# Editing a minibinder against the bacterial ferric uptake regulation protein

Target, the ferric uptake regulation protein: MIDERMNSDELKRAGLKATLPRLKILRIFEDSDARHLTAEEIYRLLLETGEEVGLATVYRVLTQFEMAGLVRRHHFEGDKAVFELNETGHHDHMVCTACGKVLEFFDEMLEARQRELAANRGFFISDHSLYLYGTCLGMQDVGICSLRDDDAPGASTD

Starting minibinder: MTEDERILAALFRQTGNAGSAPVLYLIIRHYYDRGDKEQYFRLLDLVEEWERRQREAAARGEPPVQ

In silico complex, binder last:
């Protein structure tokens, strides 16, 4: 459990006044096992704890967090945005369409290649999101998810 | 009252009856995505006030606020 004092300091470092709705929503992100939450899921979790936060307030706080760089907004599949805490550094996503697992990754050479391709066409990249959709090998072969959650695949350890 | 405020007022009434805010959020988010962040937050202020009035009416046993 993250202390309210620690979350208040985190909000201040992001340039946000610490308000009760902001503290409560930040705590949901830090306590949740799910890395990606919709505004509606956050709202439901607040209601389950007896909080009287309106859905419009949840949208406001998420937008303010997005503007301050505390959360990142994604559209993986469908029309609802999902939000996650913005960790240090950029990362990309693999989405298994069979089991729904989302794996995060970062590759410096891929990032550099993207910038090179854009520059060759006279374009400067200020931000990007890369989503790779497919099926993990375990789901293809035996119906059991084999997608690893760490960043140390066996082929690259050496 | 501006045309945007009229549209939002109509959506407030519909959202309260339909029980869902996703349509309202999509419409309001459109302003943010087009760069009109001030209008986005102004519209959220209106929705938030309407939600507060609904909670207060319910707490007093009154019918939903129009």
């Amino acid at each position: 459990m993250i202390d309210e004092r620690m979350n208040s300091d985190e909000l201040k470092r992001a340039g946000l006044k610490a308000t009760l709705p902001r503290l409560k929503i930040l705590r949901i992100f830090e306590d949740s096992d799910a890395r990606h939450l919709t505004a509606e899921e956050i709202y439901r979790l607040l209601l389950e704890t007896g909080e009287e936060v309106g859905l419009a307030t949840v949208y406001r706080v998420l937008t303010q967090f997005e503007m301050a760089g505390l959360v990142r907004r994604h559209h993986f599949e469908g029309d609802k945005a999902v939000f996650e805490l913005n960790e240090t550094g950029h990362h990309d996503h693999m989405v298994c369409t069979a089991c729904g697992k989302v794996l995060e990754f970062f590759d410096e050479m891929l990032e550099a290649r993207q910038r090179e391709l854009a520059a060759n066409r006279g374009f400067f990249i200020s931000d990007h999101s890369l989503y790779l959709y497919g099926t993990c090998l375990g789901m293809q072969d035996v119906g059991i998810c084999s997608l690893r959650d760490d960043d140390a695949p066996g082929a690259s350890t050496d | 009252m501006t045309e945007d405020e009229r549209i939002l007022a109509a959506l407030f009434r519909q959202t309260g009856n339909a029980g869902s805010a996703p349509v309202l959020y999509l419409i309001i988010r459109h302003y943010y995505d087009r760069g009109d962040k001030e209008q986005y937050f102004r519209l959220l202020d209106l929705v938030e006030e309407w939600e507060r009035r609904q909670r207060e009416a319910a707490a007093r046993g009154e019918p939903p606020v129009q």

All structures described here were computed rather than measured, so every effect on binding is a prediction.

## Trial 1: Glu51 to Asp

Glu51, in the binder's third helix, lay against the target's Gly54 and Ala56 and hydrogen-bonded to the backbone of Leu55 and Ala56. Replacing it with Asp lowered predicted affinity, and the starting design remained the parent, the basis for the next edit. The variant could not be placed reliably on the target. Asp keeps the charge but is one methylene shorter, so it probably could not reach those backbone groups.

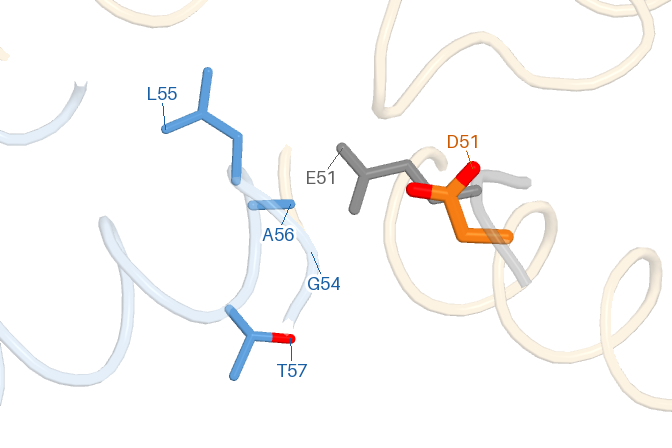
Glu51 to Asp beside Gly54, Leu55, Ala56 and Thr57, with the old side chain in gray, the new one in orange and target residues in blue. These views use one predicted model apiece and draw its polar contacts as dashes; the text goes by what most predictions agree on, which may be fewer bonds.

## Trial 2: Glu48 to Leu

One helical turn earlier, the binder's Glu48 touched and hydrogen-bonded to the target's Thr57 and formed a salt bridge with Arg60. The edit to Leu was predicted to diminish binding sharply and was dropped. No dependable binding arrangement emerged. A hydrocarbon side chain can make neither polar interaction, which likely accounted for the loss.

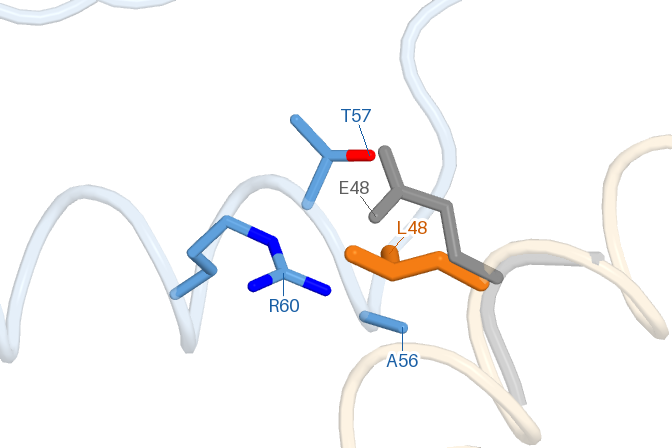
Glu48 to Leu near the target's Ala56, Thr57 and Arg60, with the variant laid onto the earlier design's pose.

## Trial 3: Pro64 to Ala

Pro64 sat in the binder's C-terminal loop and had no consistent contact with the target. With Ala in its place, predicted affinity was essentially unchanged, and the parent was kept. Ala stayed clear of the target too, so any added flexibility in this tail apparently mattered little.

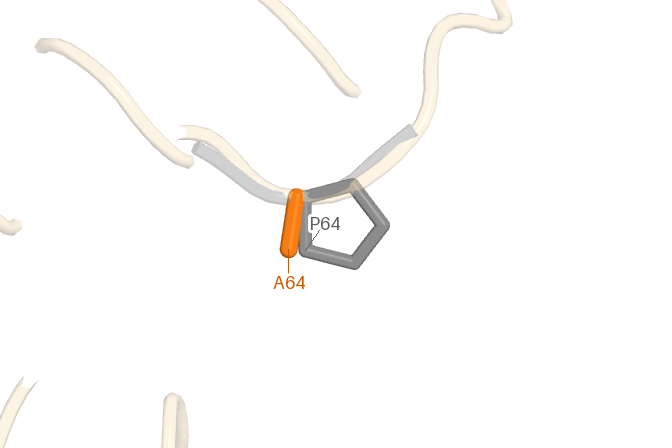
Pro64 to Ala, with the old binder laid onto the new pose and no target residue near enough to draw.

## Trial 4: Val47 to Tyr

Val47, in the binder's third helix, rested on the target's Ala56. Exchanging it for Tyr gave a predicted loss, so Val stayed. The model left the variant's position on the target uncertain. Val and Ala are both small and allow two helices to approach closely, and an aromatic ring may have been too bulky for that space.

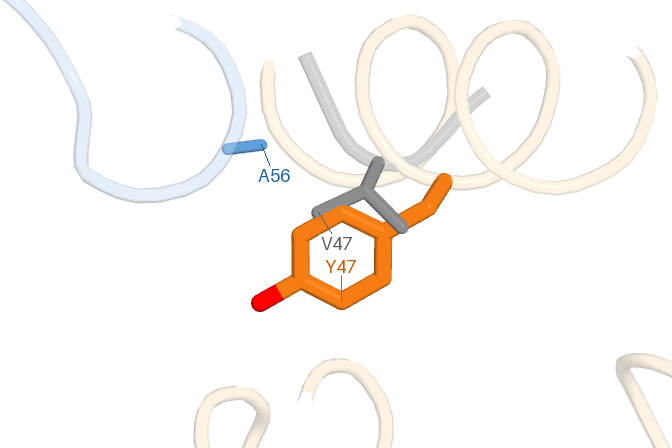
Val47 to Tyr beside the target's Ala56.

## Trial 5: Phe41 to Gly

The ring of Phe41, also in the binder's third helix, spread across the target's Arg60, Thr63, Gln64 and Met67. The edit to Gly was expected to reduce affinity greatly and was discarded. The variant had no well-defined placement. Gly removes the entire packing surface and also tends to destabilize helices, and either effect could have contributed.

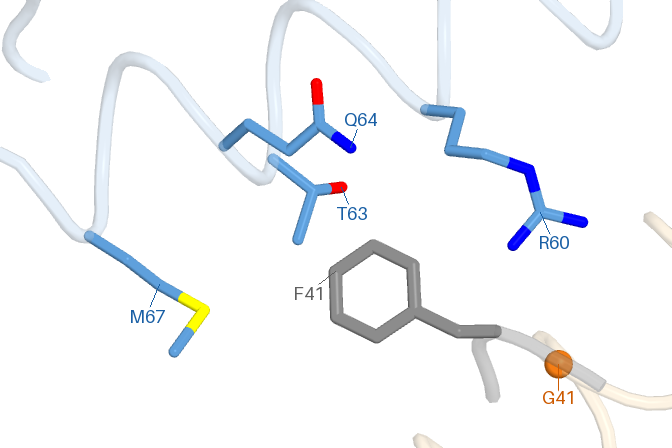
Phe41 to Gly facing the target's Arg60, Thr63, Gln64 and Met67.

## Trial 6: Arg29 to Glu

Arg29, in the binder's second helix, formed a salt bridge with the target's Glu66 and lay against the positively charged Arg73. Reversing its charge with Glu was predicted to boost binding, and this variant became the parent.

Glu29 formed a salt bridge with Arg73 and touched Tyr59. Nearby, the binder's Tyr25 gained a hydrogen bond to the backbone of the target's Ala56, and its Tyr32 came to rest on Glu66 and Arg73. Turning a repulsion into an attraction probably outweighed losing the original salt bridge. A residue that already has a charged partner can still be a poor match for its wider surroundings.

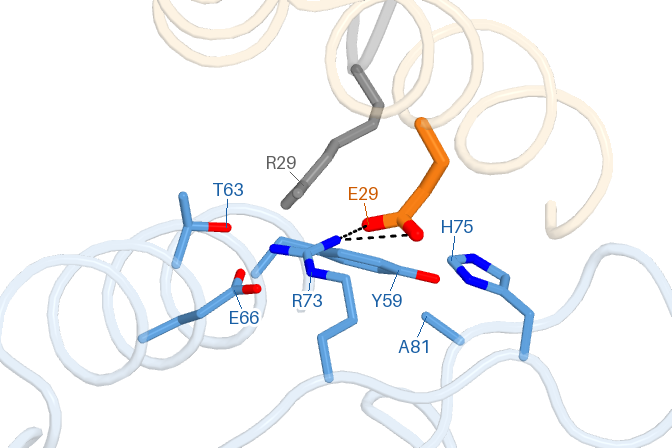
Arg29 to Glu among the target's Tyr59, Thr63, Glu66, Arg73, His75 and Ala81.

## Trial 7: Glu48 to Asp

In the new parent, the binder's Glu48 touched the target's Ala56 and paired with Arg60. Shortening it to Asp left predicted affinity about the same, and Glu was retained. Asp preserved both contacts and hydrogen-bonded to Thr57. Together with the Leu result, this suggested that the carboxylate mattered more here than the length of the side chain, in contrast to position 51.

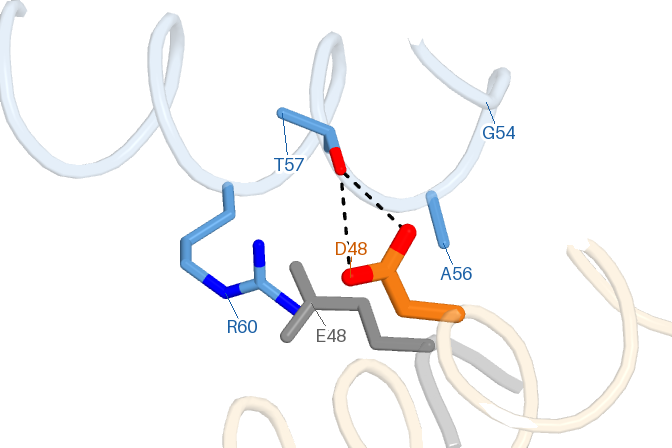
Glu48 to Asp near the target's Gly54, Ala56, Thr57 and Arg60.

## Trial 8: Tyr25 to Met

Tyr25, in the binder's second helix, covered the target's Leu55, Ala56 and Tyr59 and hydrogen-bonded to the Ala56 backbone. The edit to Met made no clear difference to predicted binding and was not carried forward. Met still met Leu55 and Tyr59 but lost Ala56, while the binder's Leu44 lost contact with Tyr59. Nonpolar packing seemed to be the main job of this position, and the hydrogen bond appeared dispensable.

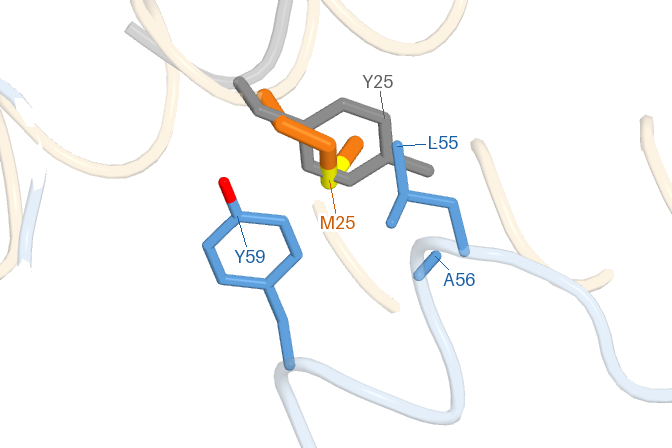
Tyr25 to Met against the target's Leu55, Ala56 and Tyr59.

## Trial 9: Tyr40 to Lys

Tyr40, in the binder's third helix, lay against the target's Thr63 and hydrogen-bonded to it. Predicted affinity was much lower with Lys, so the parent stood. The variant's binding geometry could not be established. Lys lacks the flat ring and hydroxyl that suited Thr63, and its positive charge may also have been unfavorable near the target's Arg73.

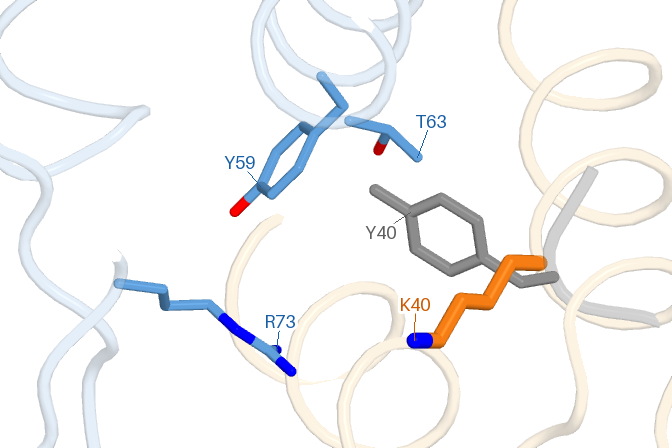
Tyr40 to Lys near the target's Tyr59, Thr63 and Arg73.

## Trial 10: Asp33 to Ser

Asp33, in the binder's second helix, only grazed the target's His75. Substituting Ser was neutral for predicted affinity, and the edit was set aside. Ser made the same marginal contact, suggesting that neither short, polar side chain contributed much and that the negative charge was not needed.

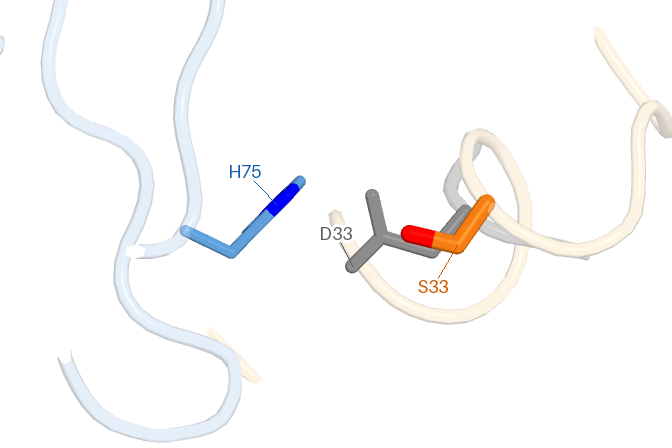
Asp33 to Ser beside the target's His75.

## Trial 11: Tyr25 to Trp

The binder's Tyr25, still resting on the target's Leu55, Ala56 and Tyr59 and bonded to the Ala56 backbone, was next replaced with Trp. The edit was expected to enhance affinity and joined Glu29 in the parent.

Trp25 lay against the same target residues without the hydrogen bond, and the binder's Glu48 lost its contact with Ala56. The larger indole ring probably covered this hydrophobic patch more fully. That reading also fitted the Met variant, which lacked the hydrogen bond at no evident cost but offered no broad ring in return.

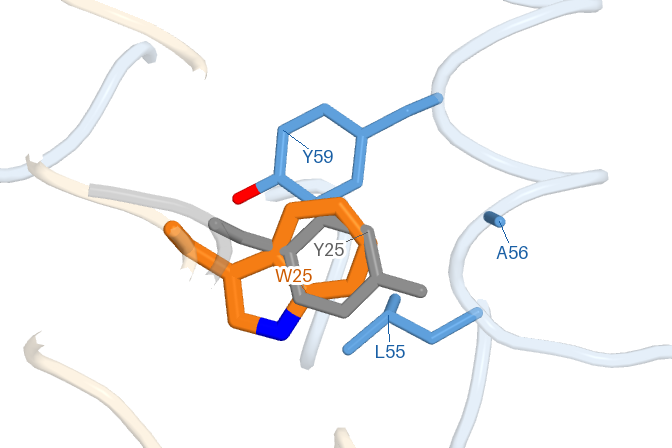
Tyr25 to Trp against the target's Leu55, Ala56 and Tyr59.

## Trial 12: Asp33 to Leu

The binder's Asp33, with its glancing contact to the target's His75, was changed to Leu. The result was a predicted gain, and the variant took over as parent.

Leu33 packed against His75 and Asp79 in a target loop. The binder's Glu29 and Tyr32 also came into contact with His75, Glu29 through a hydrogen bond, while giving up Tyr59 and Thr63, respectively. Since Ser had removed the charge without benefit, the likely cause was the larger nonpolar side chain, which could lie against the histidine ring.

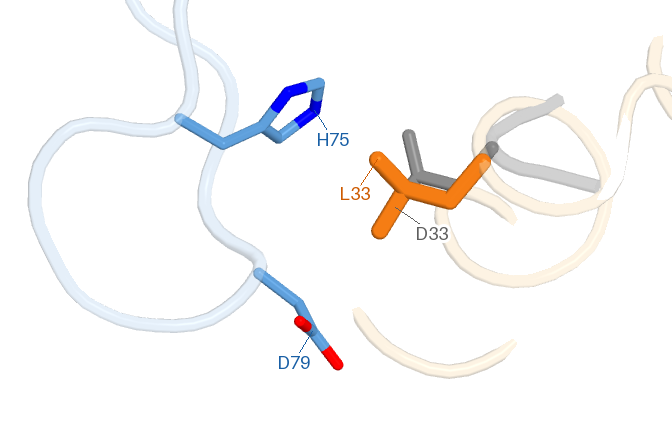
Asp33 to Leu beside the target's His75 and Asp79.

## Trial 13: Gly19 to Val

Gly19, in the loop before the binder's second helix, brushed the target's Tyr43 and Leu55. Predicted affinity held steady when it became Val, and the parent did not change. Val did pack against both residues, so the contacts alone did not explain the lack of a gain.

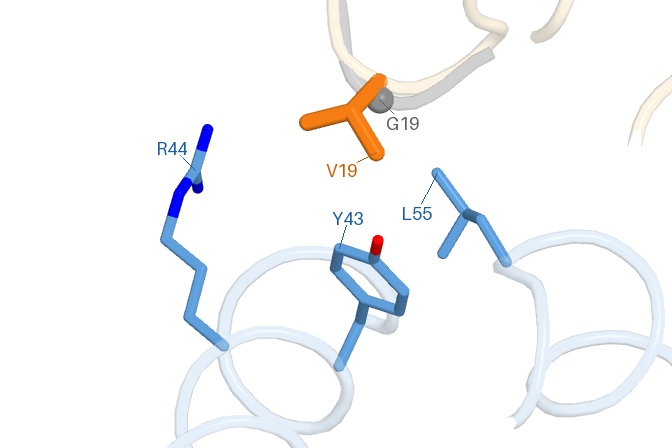
Gly19 to Val near the target's Tyr43, Arg44 and Leu55.

## Trial 14: Glu29 to Lys

By now the binder's Glu29 paired with the target's Arg73 and both touched and hydrogen-bonded to His75. The edit to Lys brought a large predicted loss, and Glu was kept. No trustworthy model of the complex resulted. Lys presumably broke the salt bridge and restored the repulsion with Arg73. Both basic residues tried here thus compared poorly with Glu, pointing to charge as the deciding property.

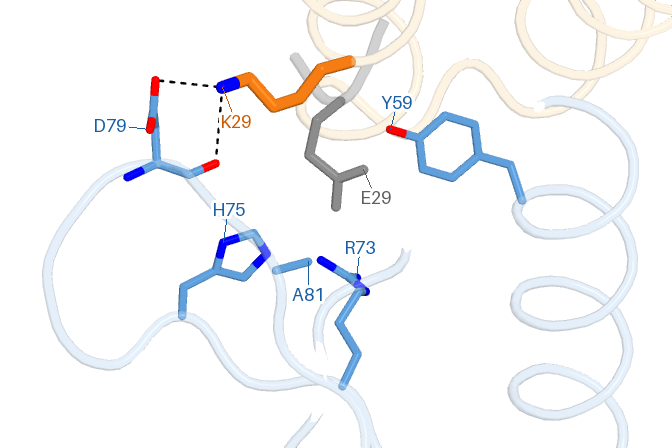
Glu29 to Lys among the target's Tyr59, Arg73, His75, Asp79 and Ala81.

## Trial 15: Lys37 to Met

Lys37, early in the binder's third helix, made no lasting contact with the target. A Met there was predicted to leave binding much as it was and was not adopted. It only skimmed the target's Thr63, probably burying too little surface to matter.

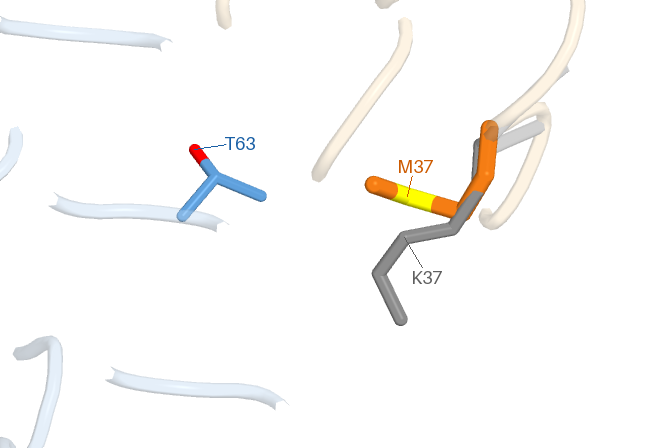
Lys37 to Met near the target's Thr63.

## Trial 16: Leu8 to Val

Leu8 belonged to the binder's first helix and did not regularly touch the target. Trimming it to Val had no appreciable effect on predicted affinity, so the parent was retained. Val also lay outside the interface, and the fold apparently tolerated the smaller side chain.

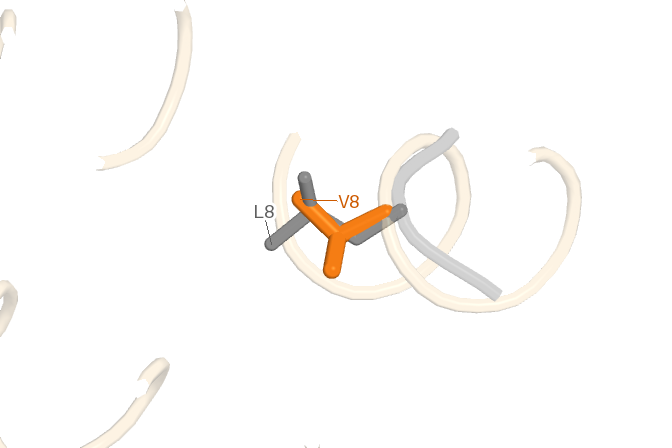
Leu8 to Val, with no target residue close enough to be shown.

## Trial 17: Glu48 to Leu

This edit was repeated in the parent carrying Trp25, Glu29 and Leu33, where the binder's Glu48 touched the target's Ala56, hydrogen-bonded to Thr57 and paired with Arg60. Predicted affinity was lower, and Glu stayed.

This time the complex was well enough defined to show Leu lying against Ala56, Thr57 and Arg60, without the hydrogen bond or salt bridge. Packing evidently did not replace those interactions. The predicted loss was smaller than in trial 2, perhaps because the edited second helix helped hold the binder in place.

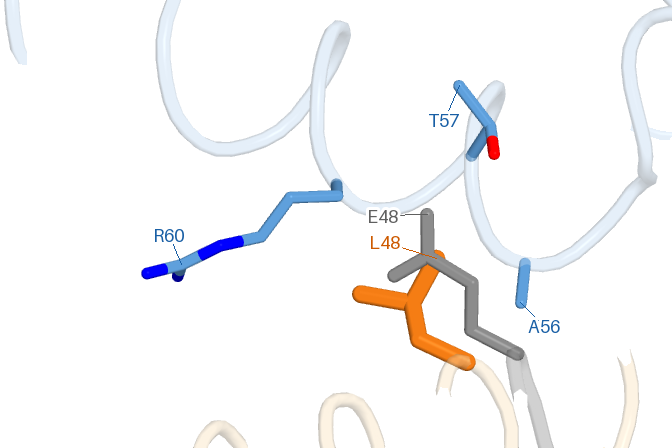
Glu48 to Leu against the target's Ala56, Thr57 and Arg60.

## The resulting design

The best design overall carried Arg29 to Glu, Tyr25 to Trp and Asp33 to Leu, all in the second helix. Its predicted affinity was much higher than that of the starting design, and its interface was modeled with confidence.

Final minibinder: MTEDERILAALFRQTGNAGSAPVLWLIIEHYYLRGDKEQYFRLLDLVEEWERRQREAAARGEPPVQ

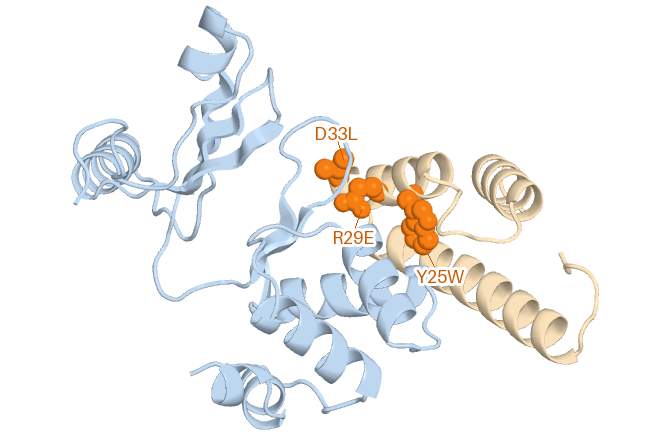
The final complex, with the target in pale blue, the binder in pale orange and the side chains that differ from the start as orange spheres.

## What this target wants from a binder

On the binder's second helix, the predictions favor a large aromatic residue at position 25 to cover the target's Leu55, Ala56 and Tyr59. They favor an acid at 29 to meet Arg73 and His75, and a nonpolar side chain such as Leu at 33 against His75 and Asp79.

On the third helix, they favor keeping Tyr40 against the target's Thr63, Phe41 across Arg60, Thr63 and Met67, and a compact residue at 47 opposite Ala56. Position 48 suits either Glu or Asp beside Thr57 and Arg60, whereas 51 appears to need the reach of Glu to bond to the Leu55 and Ala56 backbone. The binder's Leu26, Tyr32, Leu44, Asp45 and Arg55 also contacted the target in the final model, but no edit tested their importance.

The predictions argue against a positive charge at binder position 29, Lys at 40, removal of the side chain at 41, a bulky ring at 47, a hydrocarbon in place of the acid at 48, and a shorter acid at 51. The edits tried at the margin of the interface (19 and 37) or away from it (8 and 64) offered no predicted benefit.